Shaping a nanobody against the MO25-like protein At5g47540

The target is At5g47540, an MO25-like protein from flowering plants, and the sequence used here may be just one domain of it. The site is a mostly helical surface that mixes hydrophobic side chains with charged ones.

Target sequence: MLLDRSNSAVMTRYVSSRDNLMILMNLLRESSKSIQIEAFHVFKLFAANQHKPLDIVSILVANRSKLLRLFADFKLDKEDEQFEADKAQVVREIATLEPKEGP

The binder is a 120-residue nanobody, starting from: QVQLVESGGGLVQPGGSLRLSCAASGFLSSALQSSWVRQAPGEGFEWVSSILRSGFTYDGDSAKGRFTTSRDDAKNTLYLQMSNLQPEDTGVYYCATITRRSGRGLRFSWGQGTQVTVSS

Predicted complex (target, then binder):
């Protein structure tokens, strides 16, 4: 069976990766501003995914307070309305994310 | 559109080394993230190593200390240097990138893969 390489299929594989999420969260916390900005642009995909796997949800919920604090402190040197809008959307997604019971 | 073609896979004995290459049709230096991803038979996908636009690299847990990702901007090629290979590293290795579309969207690209088999 041929591997589905469509944009939506590849994106779904990416945002289902626990390892990528862990890497991006570490970059957001412990890297230079320019690397943090790059990591943020990719991290948005995890937050926006409406079909988050259980392990992705668990990681985000477990780190909710740290992520929200990080984003509250995350500012660009120059004004950027789109960046602030994107950040607000990510914050909203993370803040309202509900843990699922089990499996 | 970025087309990705992996090469360099093959059969190697435990403890051996391989260097995988990924030739890209678009500029890898502008990709937000470029990665090596593997899939063992019957398993899901595992991101083993990634490189950001700036050149900063990160490895997954299974690759730490054994695999090195690099990017040659002049050749527009992504590399994975693998050392101390073990049977558990057997699988198909794919190159995957995240690039910007015109506008604000993202484009995800994924190659057809190259087989790595570690067996005595």
């Amino acid at each position: 069976m041929l591997l589905d390489r469509s944009n939506s299929a590849v994106m779904t594989r990416y945002v289902s990766s626990r390892d990528n999420l862990m890497i991006l969260m570490n970059l957001l916390r412990e890297s230079s501003k320019s690397i943090q900005i790059e990591a943020f642009h990719v991290f948005k995909l995890f937050a926006a995914n409406q079909h988050k796997p259980l392990d992705i949800v668990s990681i985000l919920v477990a780190n909710r307070s740290k992520l929200l604090r990080l984003f509250a402190d995350f500012k660009l040197d120059k004004e950027d309305e789109q960046f602030e809008a994107d950040k607000a959307q990510v914050v909203r997604e993370i803040a309202t994310l509900e843990p699922k019971e089990g499996p | 559109q970025v087309q990705l073609v992996e090469s360099g896979g093959g059969l190697v004995q435990p403890g051996g080394s391989l260097r995988l290459s990924c030739a890209a049709s678009g500029f890898l230096s502008s990709a937000l993230q470029s990665s090596w991803v593997r899939q063992a038979p019957g398993e899901g996908f595992e991101w083993v190593s990634s490189i950001l636009r700036s050149g900063f690299t990160y490895d997954g847990d299974s690759a730490k200390g054994r695999f090195t990702t690099s990017r040659d901007d002049a050749k527009n090629t992504l590399y994975l240097q693998m050392s101390n290979l073990q049977p558990e590293d057997t699988g198909v290795y794919y190159c995957a990138t995240i690039t910007r579309r015109s506008g604000r969207g993202l484009r995800f690209s994924w190659g057809q893969g190259t087989q790595v088999t570690v067996s005595s």

All structures and binding effects here are computed, and none has been measured. Residues are numbered sequentially along each chain, without an antibody numbering scheme. Replacements are always in the binder, and each design is compared with the best so far, called the template.

At the start, the binder's CDR3 and framework lie against target V10, M11, Y14 and L45, while CDR2 reaches target I23, L27, I35 and E38.

The first design makes the replacement F108L in CDR3, and predicted affinity falls sharply. The phenylalanine packs against target V10, M11, Y14 and L45, with a backbone hydrogen bond to N7. Leucine yields no reliable model of the complex, which suggests that the fit in this hydrophobic patch matters.

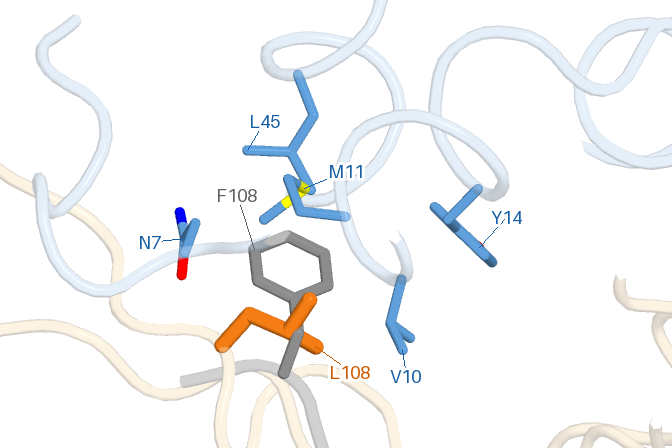
F108L beside target N7, V10, M11, Y14 and L45, with the old side chain gray, the new one orange and target residues blue. Dashes in these pictures mark polar contacts in a single prediction; the text goes by what most predictions agree on, which may be fewer bonds.

Combining R53N in CDR2 with R101K and F108M in CDR3 gives a design that ranks lower. Position 53 trades its salt bridge with target E38 for a backbone hydrogen bond, and M108 keeps target V10, M11 and Y14 but loses L45 and N7. Either change could contribute. Neither residue at 101 holds a steady contact.

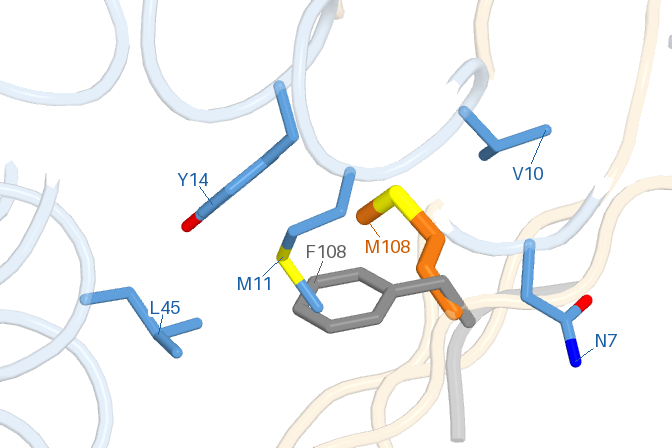
F108M with target N7, V10, M11, Y14 and L45.

L32V in CDR1, together with R53K and Y58H in CDR2, is favored by the calculation. V32 moves from target V42 to E38, and binder I98 picks up V42. K53 only grazes E38, so the old salt bridge seems dispensable here. H58 keeps the tyrosine's contact with target I23 and exchanges a hydrogen bond to N26 for packing on D19. No replacement can be credited alone, and all three enter the template.

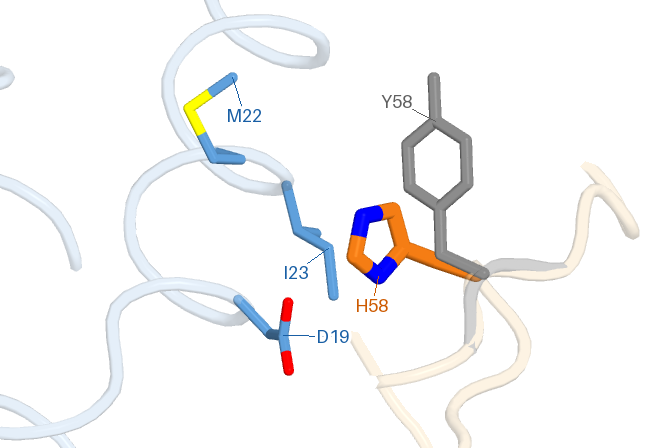
Y58H with target D19, M22 and I23, the old binder laid onto the new pose.

With S50N in CDR2 and I98F and R100K in CDR3, predicted affinity falls. N50 gains a hydrogen bond to target N20, but K100 loses the arginine's contact with E38 and the pose shifts. F98 now covers target M11, Y14 and L45, while binder F108 loses Y14 and L45. The two rings may be competing for one patch.

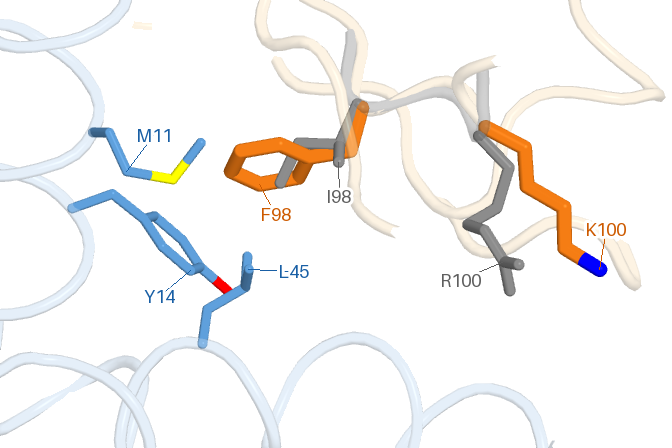
I98F and R100K with target M11, Y14 and L45, the old binder laid onto the new pose.

A design carrying L52Y, R104G and F108W ranks far lower, and no dependable pose emerges. In the template, L52 packs on target I23 and L27, and R104 pairs with target D86. Enlarging two interface side chains while removing that salt bridge leaves several possible causes.

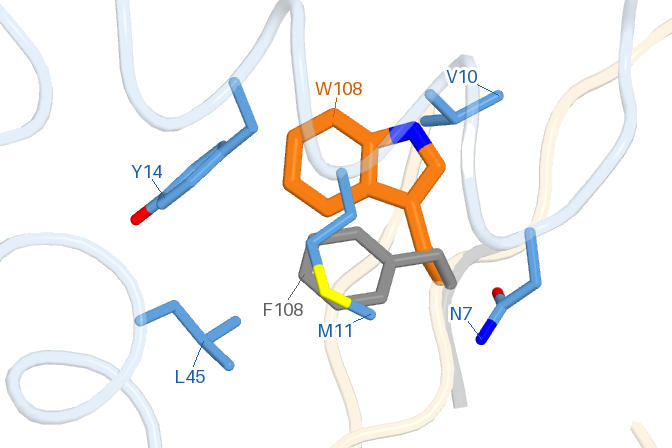
F108W laid onto the template's pose, with target N7, V10, M11, Y14 and L45.

R100W, made alone in CDR3, raises predicted affinity. The arginine packs against target E38, and tryptophan keeps that contact while extending to H41. Nearby, binder V32 gains target V42, and K53 settles against I35 and E38. A broad ring appears to suit this surface better than a flexible positive charge, even beside a glutamate. W100 joins the template.

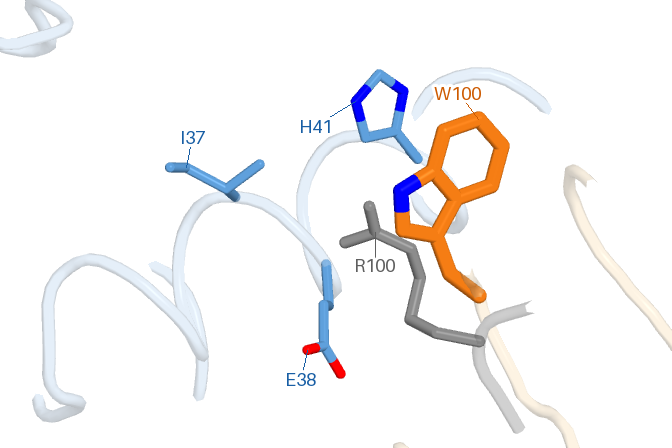
R100W with target I37, E38 and H41.

The calculation strongly disfavors the CDR3 pair L106F and F108Y. F106 adds target H41 to the leucine's contacts with V42 and L45, but Y108 loses V10 and L45, and binder W100 comes off E38. The added bulk, or the tyrosine hydroxyl in a hydrophobic patch, may unseat the loop.

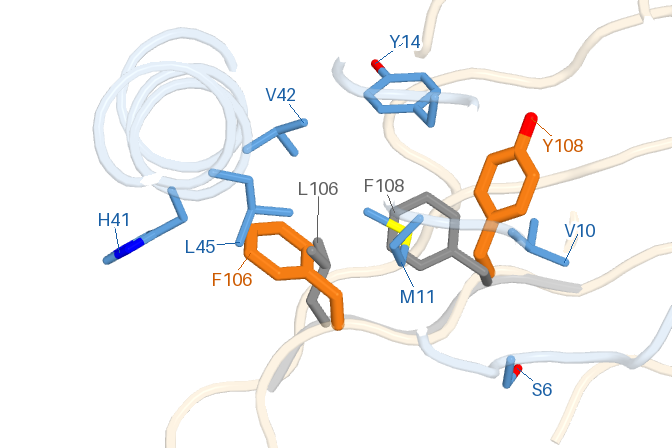
F108Y and L106F with target S6, V10, M11, Y14, H41, V42 and L45.

Next come L52Y, W100H and F108V, and predicted affinity drops steeply. The binder adopts a different pose in which none of the three new residues holds a steady contact. Their predecessors cover target I23 and L27, E38 and H41, and the patch around Y14, so widely separated parts of the interface are disturbed at once.

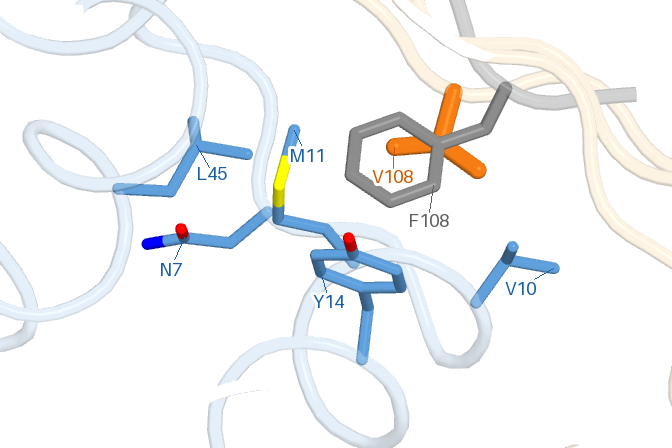
F108V with target N7, V10, M11, Y14 and L45.

S50Y, S54M and H58W, all in CDR2, rank far below the template. The serines only skim target I23, L27 and I35, while H58 packs on D19 and I23 and hydrogen-bonds to D19. Three larger side chains may not fit there, although the lack of a trustworthy pose leaves that uncertain.

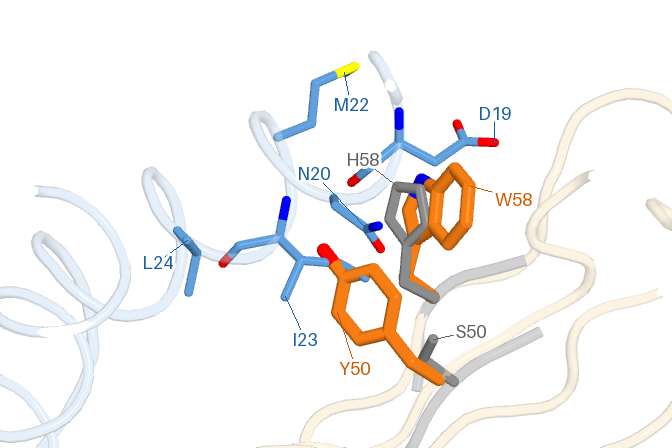
H58W and S50Y laid onto the template's pose, with target D19, N20, M22, I23 and L24.

L52V and L106V together rank higher. V52 keeps target L27 and releases I23, while V106 retains both V42 and L45. Binder S54 gains a hydrogen bond to target E30, though K53 loses its packing on E38. Shorter hydrophobic side chains may let the loops seat more comfortably. Both valines are carried forward.

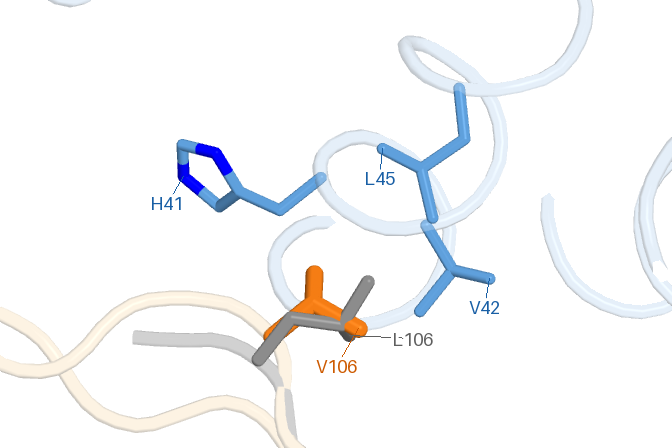
L106V with target H41, V42 and L45.

The design with S50P, K53R and I98L is disfavored by the calculation. R53 reproduces the lysine's packing on target I35 and salt bridge with E38, L98 keeps Y14 and V42, and P50 packs on I23. These contacts do not explain the decline, though proline might strain the CDR2 backbone.

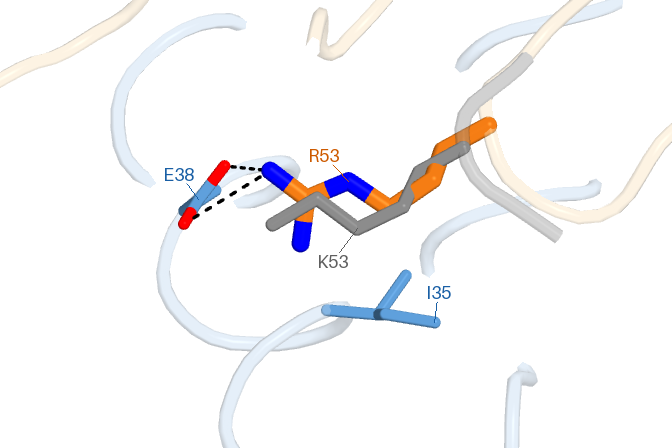
K53R with target I35 and E38.

When F56R, I98R and F108L are combined, predicted affinity falls a long way. The binder moves to another part of the target, where R98 forms a salt bridge with E93 and L108 packs on R92, E93 and T96. A charge at 98 is plausibly a poor match for its former neighbors, target Y14 and V42, but F108L is already costly by itself in the starting design.

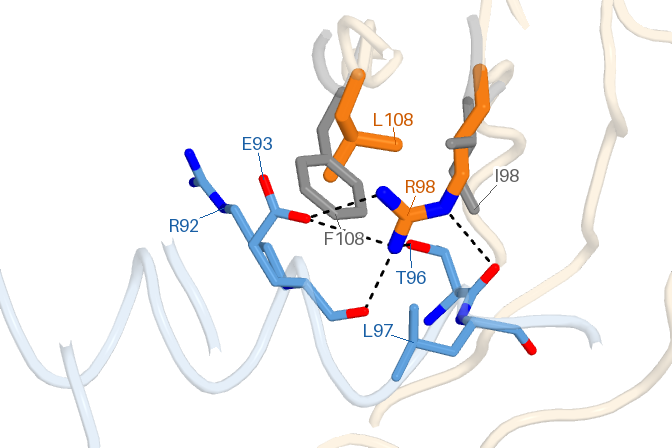
F108L and I98R with target R92, E93, T96 and L97, the old binder laid onto the new pose.

Predicted affinity rises with V32L, I98V and R107Y. Back at position 32, leucine reaches target L27 and A39 as well as E38 and V42. V98 keeps Y14 and V42, and Y107 merely brushes N7. In the binder's framework, W47 gains a hydrogen bond to target N20, and D61 no longer sits near the like-charged target D19. Fuller packing at 32 may help, though its share cannot be separated. This becomes the template.

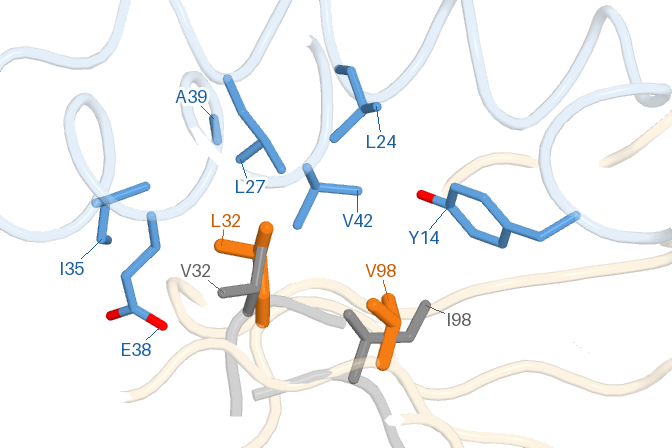
V32L and I98V with target Y14, L24, L27, I35, E38, A39 and V42.

F56R on its own leaves the ranking about level. The phenylalanine hardly meets target E30, whereas arginine forms a salt bridge with it, and binder H58 loses target M22. Ion pairs compete with water, which may be why this one adds little. The template keeps F56.

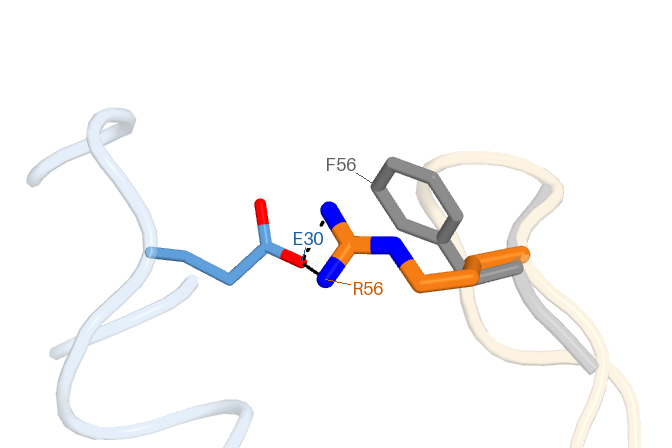
F56R with target E30.

D59I in CDR2 makes no appreciable difference to predicted affinity. The aspartate lies at the fringe of target D19, and isoleucine finds no steady partner. Neighboring binder H58 loses its hydrogen bond to D19 and its packing on M22, so neither looks essential. D59 stays.

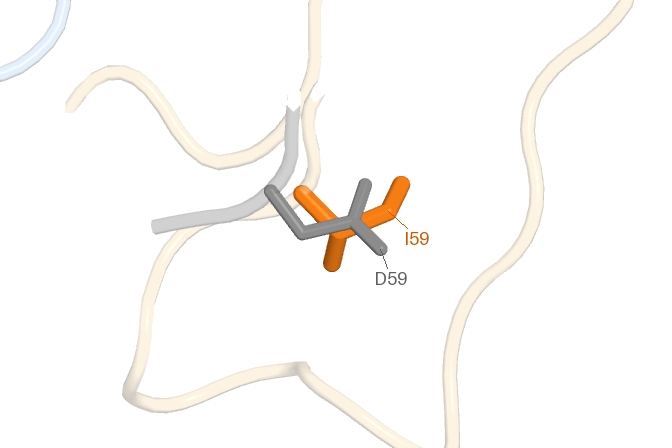
D59I, with no target residue close enough to draw.

The F108I design ranks about the same as the template. Isoleucine holds target V10, M11 and Y14 while giving up L45 and the backbone hydrogen bond to N7. An aromatic ring is therefore not required in this template. The contrast with leucine could reflect side-chain shape or the replacements adopted since, and the contacts do not settle which. F108 is retained.

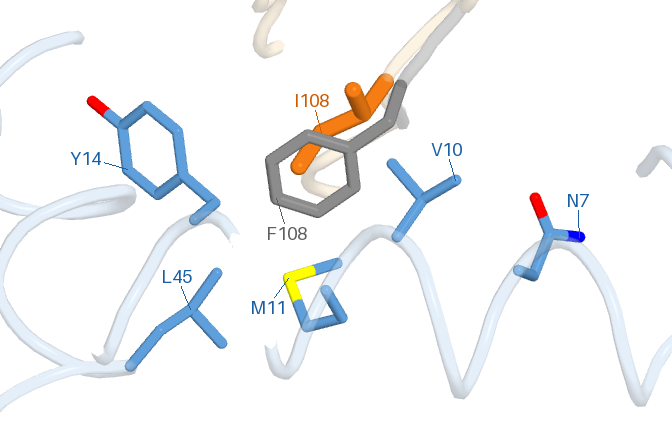
F108I with target N7, V10, M11, Y14 and L45.

L32A and Q33I in CDR1, with V98W in CDR3, are heavily disfavored by the calculation. A32 keeps only target E38, and I33 cannot make the glutamine's hydrogen bonds to target Y14 and N20. W98 spreads over M11, Y14, V42 and L45, but the pose shifts, and binder W47 and S54 lose their hydrogen bonds to target N20 and E30. The extra packing apparently fails to compensate.

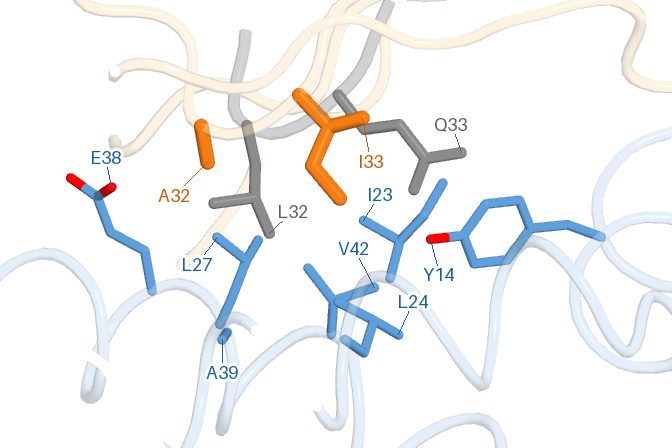
Q33I and L32A with target Y14, I23, L24, L27, E38, A39 and V42.

After Y107W, predicted affinity is essentially unchanged. Tyrosine brushes target N7 and tryptophan brushes D4, so the larger ring seems to find little to pack against. Y107 remains.

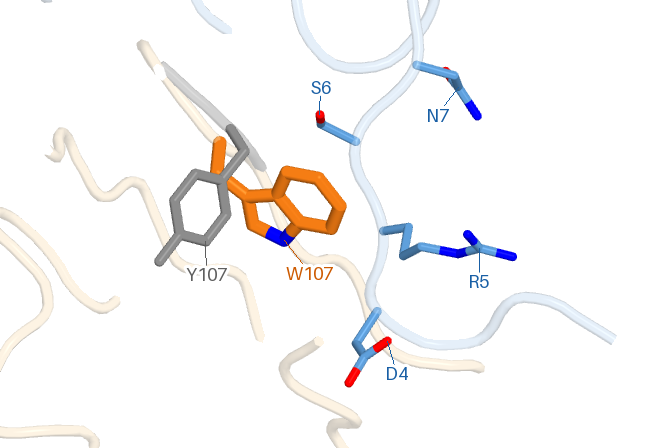
Y107W with target D4, R5, S6 and N7.

The best design overall is the template formed by V32L, I98V and R107Y. It differs from the start by L52V, R53K, Y58H, I98V, R100W, L106V and R107Y, ranks far higher, and has a confidently predicted interface.

Final sequence: QVQLVESGGGLVQPGGSLRLSCAASGFLSSALQSSWVRQAPGEGFEWVSSIVKSGFTHDGDSAKGRFTTSRDDAKNTLYLQMSNLQPEDTGVYYCATVTWRSGRGVYFSWGQGTQVTVSS

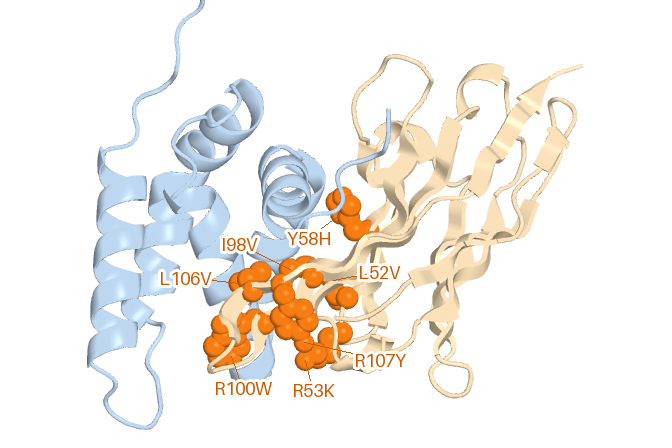
The final complex, with the target pale blue, the binder pale orange and side chains that differ from the start as orange spheres.

Against this target, the predictions favor well-fitted hydrophobic packing. Binder position 108 covers target V10, M11 and Y14, with phenylalanine or, in the final template, isoleucine. Valines at 98 and 106 flank target V42, leucine at 32 spans L27 to V42, and valine at 52 rests on L27. Tryptophan at 100, against target I37, E38 and H41, is the one improvement traced to a single replacement. Framework F45, W47 and W110 add packing around target L3 to N20, though they are never varied.

Polar contacts complete the modelled interface: binder Q33 with target Y14 and N20, K53 with E38, S54 with E30, and H58 with D19. Positions 56, 59 and 107 tolerate the single replacements tried without predicted gain.

The predictions argue against leucine at 108. They also disfavor designs with aromatic bulk at 50, 52, 98 or 106, tyrosine or tryptophan at 108, a charge at 98, or loss of the polar Q33, although each of those is tested only alongside other replacements.